# Designing a minibinder against a Burkholderia DUF736 family protein

Target sequence: MLRAFRAELRVNTDPKRLFWKKKGESVAADYAADVTGSGSGTKIAIAGIRDTAASGKMYIRLAFVAGEGANKTYFRGNLFDNDRKVEGRNHPDYTGDLSVNPETGDKLRLAAWIKFDDPNDESTAFLSLDVSEYRRAAGEAADSKA

Starting binder: MDVEELYRSMSPEERREFERFAREFERRRAAGESPRSFFRLLQEISSPNAFRNALRYLRLRGRR

A model of the two together, with the target as the first chain:
């Protein structure tokens, strides 16, 4: 079961690292991360692509693959610009949801911050991704109505 | 890879997107904008090839 974790989504330059849009359809990923879930040891592969919503706004589509071989489980999420970000506060640059059970509507919260390994080198940019559980009371309203 | 090779790897349309990125990147850097502004600018490049080459450009520029 997918639970809270963090990852560093890096800009992908490997054309063999794919984002699967749907069955039989893939493109080279724009973003990638590979992590091991703490506690469980489950490997999680993350791929992302930039896309355009019907509104014309850019967003990031994310695909998560947990496990290996025949035991892979697939999850989907999106990251959108955080229009409520205020300068001088540590608000995330992107926010969104990760669907973990489409039948129940269960979701995890996604948040991402633009960070740099070297603040003087823009090419070292990555998205620091946080995947977390919603608070019970507020999460109930968001999860059940989203 | 140098800047000339980078240009040769792009179509004319990709080059136009890349050139818009490069001009705006340099303008924002000269204006003292934060590094986050550069990442957001990179996000706006629609072509995947232009997007990847914009990152390569940043790496080349940072090594001069």
């Amino acid at each position: 079961m997918l639970r809270a974790f963090r990852a560093e989504l890096r800009v992908n330059t490997d054309p063999k690292r794919l984002f699967w849009k749907k069955k039989g359809e893939s493109v080279a990923a724009d973003y990638a991360a590979d992590v091991t879930g703490s506690g469980s040891g489950t490997k999680i592969a993350i791929a992302g692509i930039r896309d355009t919503a019907a509104s014309g706004k850019m967003y990031i589509r994310l695909a998560f693959v947990a496990g290996e071989g025949a035991n892979k489980t697939y999850f989907r999420g999106n990251l959108f610009d955080n229009d409520r970000k205020v300068e001088g506060r540590n608000h995330p640059d992107y926010t969104g949801d990760l669907s973990v059970n489409p039948e129940t509507g269960d979701k995890l919260r996604l948040a991402a911050w633009i960070k740099f390994d070297d603040p003087n080198d823009e090419s070292t940019a990555f998205l620091s991704l946080d995947v977390s559980e919603y608070r019970r009371a507020a999460g109930e309203a968001a999860d059940s109505k989203a | 890879m140098d800047v000339e090779e980078l240009y040769r790897s792009m179509s004319p349309e990709e080059r136009r997107e890349f050139e818009r990125f490069a001009r705006e990147f340099e303008r924002r850097r000269a204006a003292g904008e934060s590094p986050r502004s550069f990442f957001r600018l990179l996000q706006e490049i629609s072509s995947p090839n232009a997007f990847r080459n914009a990152l390569r450009y940043l790496r080349l520029r940072g090594r001069r």

All structures and changes in binding described here are computed, and none has been checked by measurement.

## Helix 4 and its flanking loops

Q: Round 1 combines the binder substitutions S46E, R52Y and G62S. Loop residue S46 grazes target R50, R52 on helix 4 brushes target N12, A28 and A29, and G62 in the tail has no steady partner. What happens?

A: Predicted affinity rises, and this becomes the reference, the design that later substitutions build on and are compared with. E46 still only grazes target R50, but Y52 rests against target T13, S62 meets target D121, and binder R63 forms a backbone hydrogen bond with target N120. Some contacts elsewhere disappear, and no single substitution can take the credit.

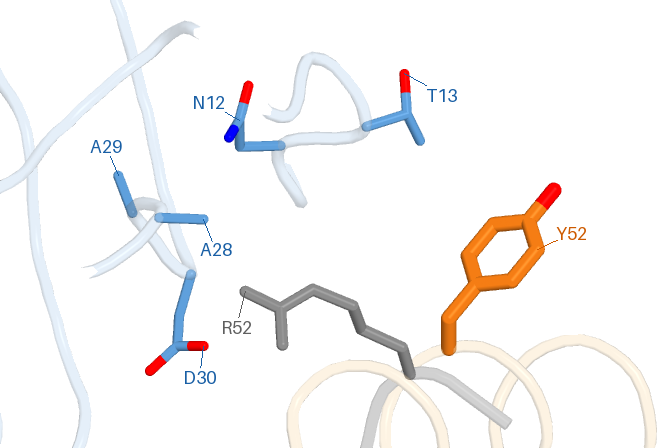
R52Y near target N12, T13 and A28, with the old side chain gray, the new one orange and target residues blue. Here and below, any dashes link polar atoms that lie close in one sampled model; the discussion ignores those that don't recur across predictions.

Q: Round 2 tries Y52L. What comes of removing the ring that lies against target T13?

A: Computed binding goes up, and L52 is kept. Leucine only skims target V11, N12 and T13, so the contacts do not explain the gain.

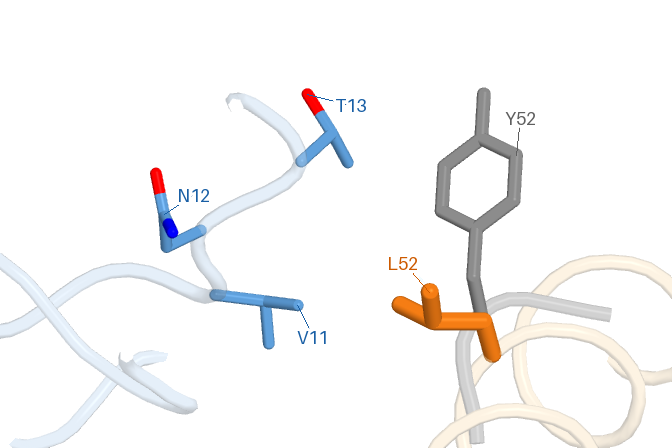
Y52L beside target V11, N12 and T13.

Q: Binder loop residue S47 lightly touches target R50. How does S47W fare in round 3?

A: It ranks far worse, with no reliable bound arrangement, so S47 stays. The loop may lack room for so large a ring.

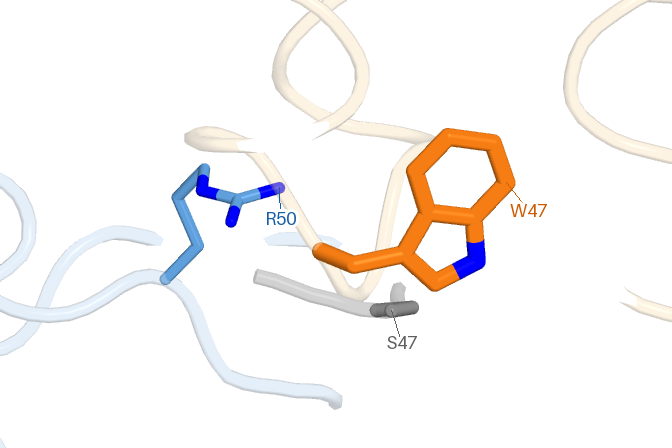
S47W overlaid on the earlier pose, near target R50.

Q: Round 4 makes S62G, restoring glycine where the binder's tail meets target D121. What follows?

A: Predicted affinity falls sharply, and the binder cannot be placed with confidence. Serine, which is retained, probably steadies the tail through its contact and by being less flexible than glycine.

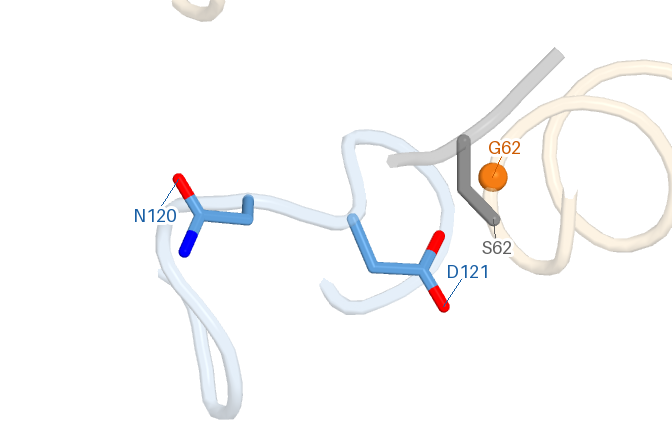
S62G beside target N120 and D121.

## The central face of helices 3 and 4

Q: Round 5 combines F39E, F51Q and L58W. F39 on helix 3 nestles among target Y94, I114, A125 and L127. On helix 4, F51 contacts target V11 and R50, and L58 contacts target E122 and S123. What is the result?

A: The variant is a much poorer predicted binder, of uncertain placement, and is dropped. Putting polar groups on largely hydrophobic surfaces is a plausible cause, though the three effects cannot be separated.

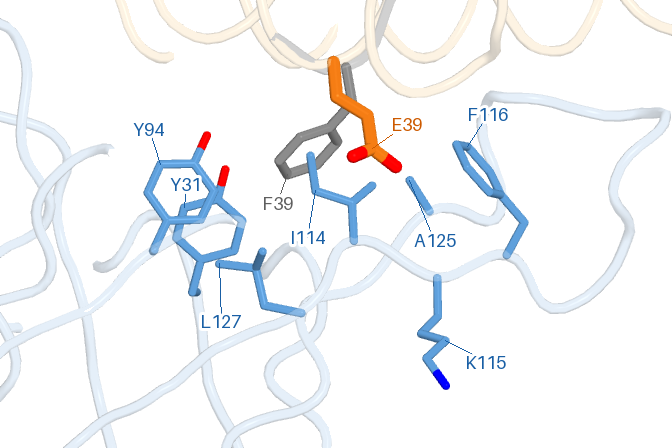
F39E overlaid on the earlier pose, among target Y94, I114, A125 and L127.

Q: Round 6 makes F39I alone. How does another hydrophobic side chain do against target Y94, I114, A125 and L127?

A: Computed binding goes down steeply, and no convincing complex emerges. F39 stays: this patch seems to need the reach and flat shape of its ring, which branched isoleucine lacks.

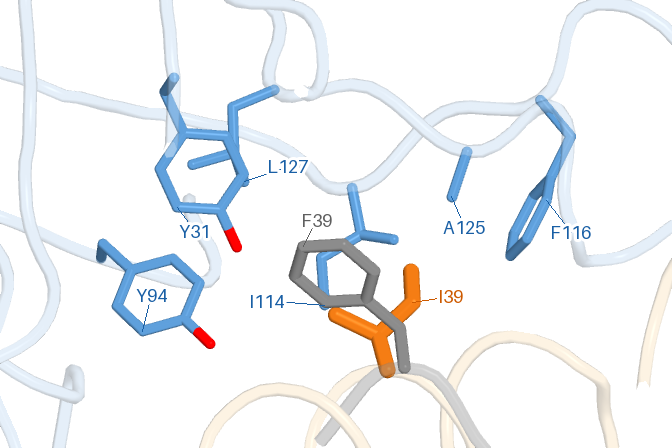
F39I overlaid on the earlier pose, among target Y94, I114, A125 and L127.

Q: Q43 on binder helix 3 hydrogen-bonds to target Y31. What does Q43L do in round 7?

A: It is predicted to be very damaging, leaving the binding mode unresolved, and is discarded. Leucine is similar in size, so the loss of glutamine's polar amide is the likely reason.

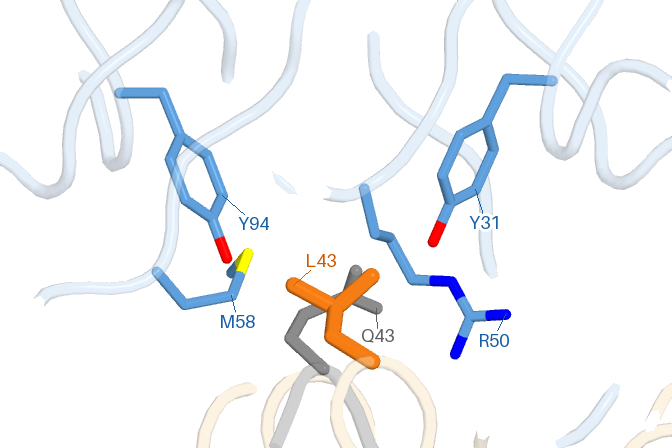
Q43L among target Y31, R50, M58 and Y94.

Q: Round 8 tests F51L, at the binder ring lying against target V11 and R50. Which way does the prediction move?

A: Predicted affinity falls, so F51 remains. Leucine keeps the contact with target V11 but loses R50, suggesting that it covers too little of this surface, despite contacts gained elsewhere.

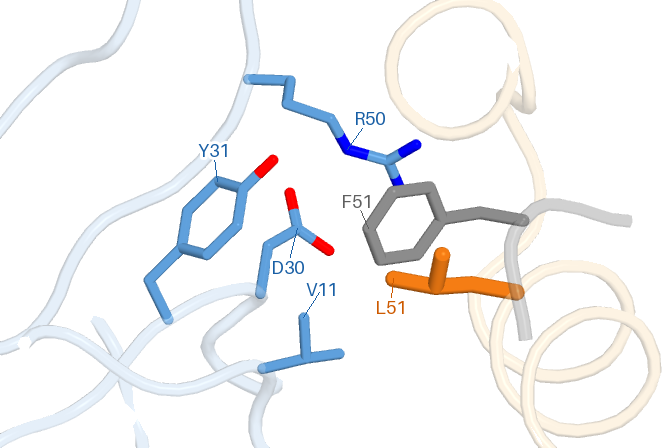
F51L near target V11, D30, Y31 and R50.

Q: And what of F51W in round 9, which offers target V11 and R50 a larger ring?

A: It also ranks worse and is set aside. W51 reaches target V11, D30, Y31 and R50, while binder L55 loses target S123. The extra bulk may disturb how helix 4 sits, outweighing the broader contact.

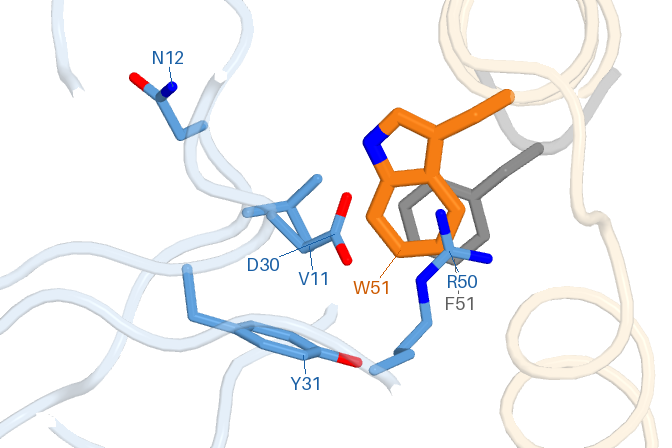
F51W near target V11, D30, Y31 and R50.

Q: Round 10 joins Q43S, L52F and S62G. In the reference, Q43 bonds to target Y31, L52 skims target V11, N12 and T13, and S62 meets target D121. How does the combination do?

A: Computed binding goes far down, with no dependable pose, and nothing is kept. S62G did similar harm alone and could suffice here, so little can be inferred about the other two.

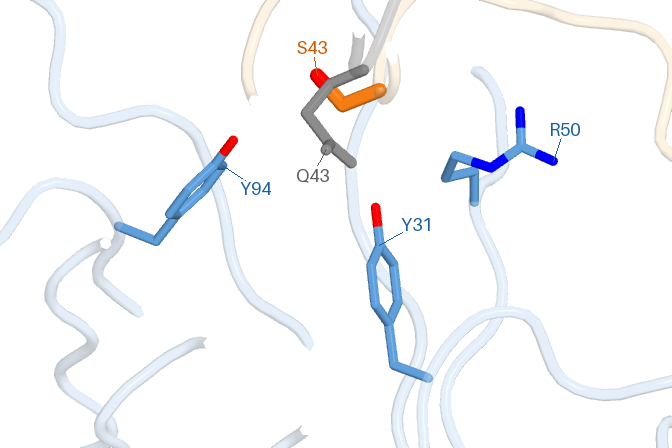
Q43S near target Y31, R50 and Y94.

## The rim around target E122 and the adjoining face

Q: F38 on binder helix 3 leans on target E122. What happens when round 11 shrinks it with F38V?

A: The variant is a better predicted binder and becomes the reference. V38 still contacts target E122. Binder P35 gains target P119 and binder Q43 gains target M58, while binder R36 leaves target I114. The smaller side chain may let helix 3 settle more comfortably.

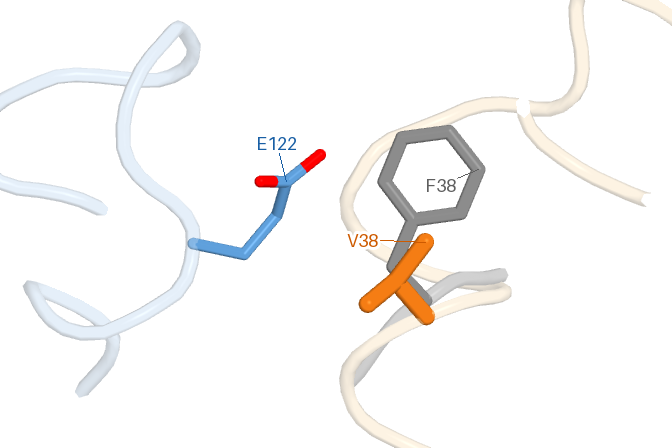
F38V beside target E122.

Q: Round 12 brings F25L, E46Y and F51V. F25 on helix 2 just reaches target E122, E46 grazes target R50 and T52, and F51 lies against target V11 and R50. What is the effect?

A: Predicted affinity falls a long way, and the reference stands. The binder shifts: L25 and Y46 have no stable partners, V51 only brushes target Y94 and I114, and binder F39 and L55 lose target L127 and V11, respectively. Removing the ring at 51 is a reasonable suspect given round 8, but it is not isolated here.

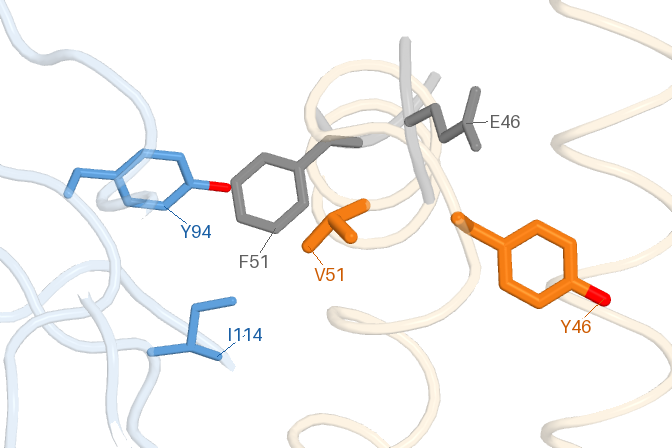
F51V and E46Y with target Y94 and I114, the old binder overlaid on the new pose.

Q: Binder Q43 now bonds to target Y31 and touches target M58. How does Q43E, similar in shape but charged, do in round 13?

A: It ranks far worse and is not kept. E43 still touches target M58 but loses the hydrogen bond, and binder F39 trades target L127 for V11. A carboxylate is costly to pull out of water, which may disfavor it here.

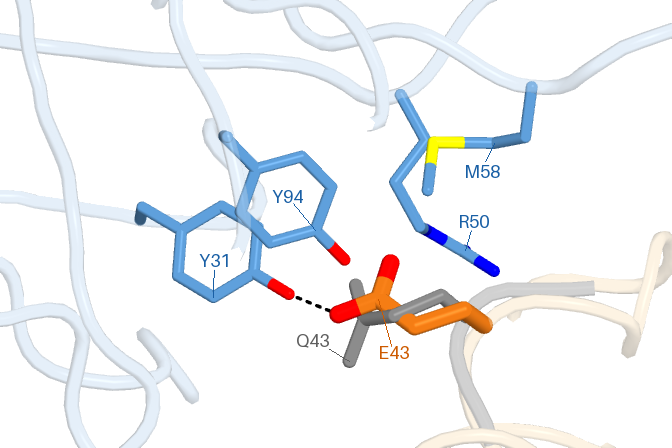
Q43E among target Y31, R50, M58 and Y94.

Q: Round 14 makes F25R, placing a positive charge where the binder only grazes target E122. What does that do?

A: It is predicted to be tolerated, with essentially no change, so the reference keeps F25. R25 forms a salt bridge with target E122, while binder R63 loses its backbone bond to target N120. Gains and losses may cancel, and salt bridges at a rim often add little.

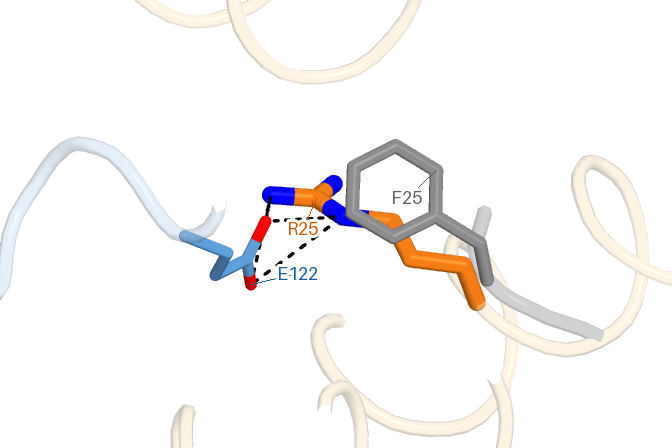
F25R beside target E122.

Q: L55 on binder helix 4 touches target V11 and S123. What does round 15 find with L55F?

A: The substitution is predicted to be advantageous and joins the reference. F55 keeps the same partners, perhaps filling the space between them more fully. Nearby contacts rearrange: binder F25 and P35 settle against target E122, and P35 moves from target P119 to N120, while the tail gives up some contact.

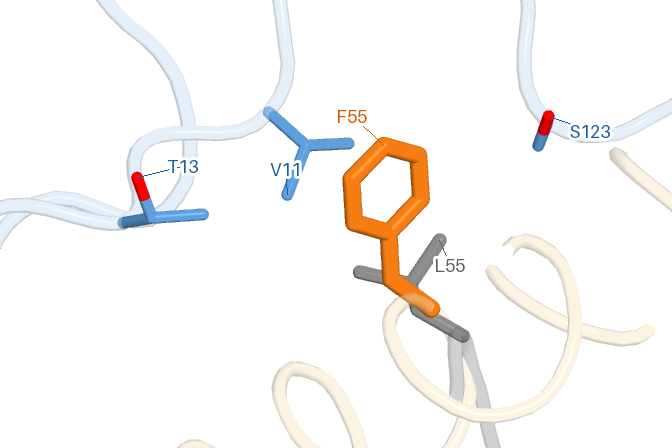
L55F near target V11, T13 and S123.

Q: Round 16 applies Q43E to this reference, where Q43 hydrogen-bonds to target Y31 and Y94, rests against Y31 and M58, and has a backbone hydrogen bond with target R50. How does glutamate fare in this setting?

A: Computed binding goes down, though less than in round 13, and Q43 stays. E43 bonds to both tyrosines but loses target M58 and R50. Those tyrosine bonds are apparently not enough, and both rounds point to a preference for the neutral amide.

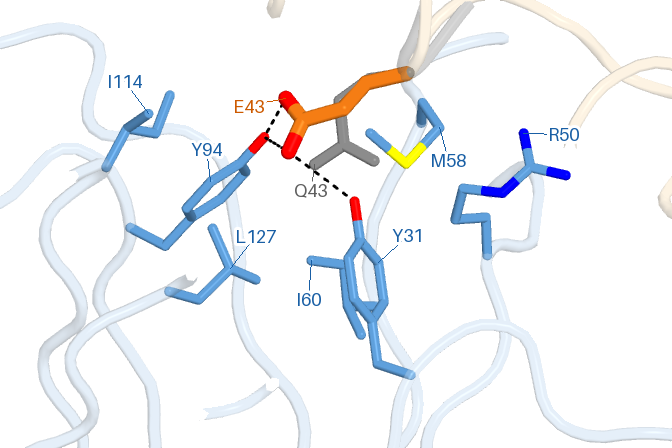
Q43E among target Y31, R50, M58, I60 and Y94.

Q: R29 on binder helix 2 forms a salt bridge with target E122. What does R29F bring in round 17?

A: The variant is a poorer predicted binder, so R29 is retained. F29 hardly reaches target E122, and binder F25 and L58 lose their hold on it too. The charge pair probably helps position this target loop against the binder.

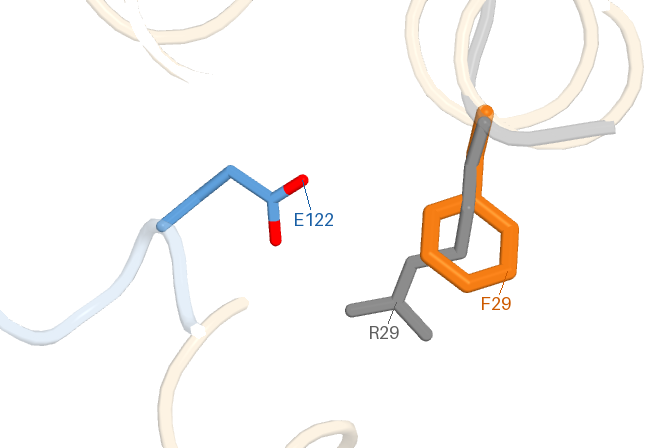
R29F beside target E122.

## The whole interface

The best design is the reference from round 15, carrying F38V, S46E, R52L, L55F and G62S. It ranks far better than the start, and its interface is predicted with confidence.

Final binder: MDVEELYRSMSPEERREFERFAREFERRRAAGESPRSVFRLLQEIESPNAFLNAFRYLRLRSRR

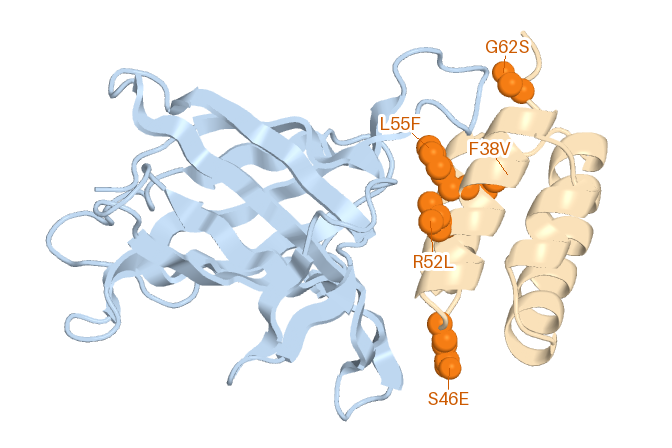
The final complex, with the target pale blue, the binder pale orange and side chains that differ from the start as orange spheres.

At the center, the predictions favor phenylalanine at binder position 39, against target Y31, I114, A125 and L127, and at 51, against target V11, D30, Y31 and R50. They also favor neutral glutamine at 43, bonding to target Y31 and Y94. Binder R36 and R40 form salt bridges with target D93, and R40 also with target D81, although neither arginine is tested.

Along the target loop from P119 to S123, the predictions favor a binder with arginine at 29, compact valine at 38, phenylalanine at 55 and serine at 62. Near target T13, leucine at 52 ranks above tyrosine.

They disfavor isoleucine at 39, either leucine or tryptophan at 51, a hydrophobic or acidic residue at 43, tryptophan at 47, glycine at 62 and phenylalanine in place of the charge at 29.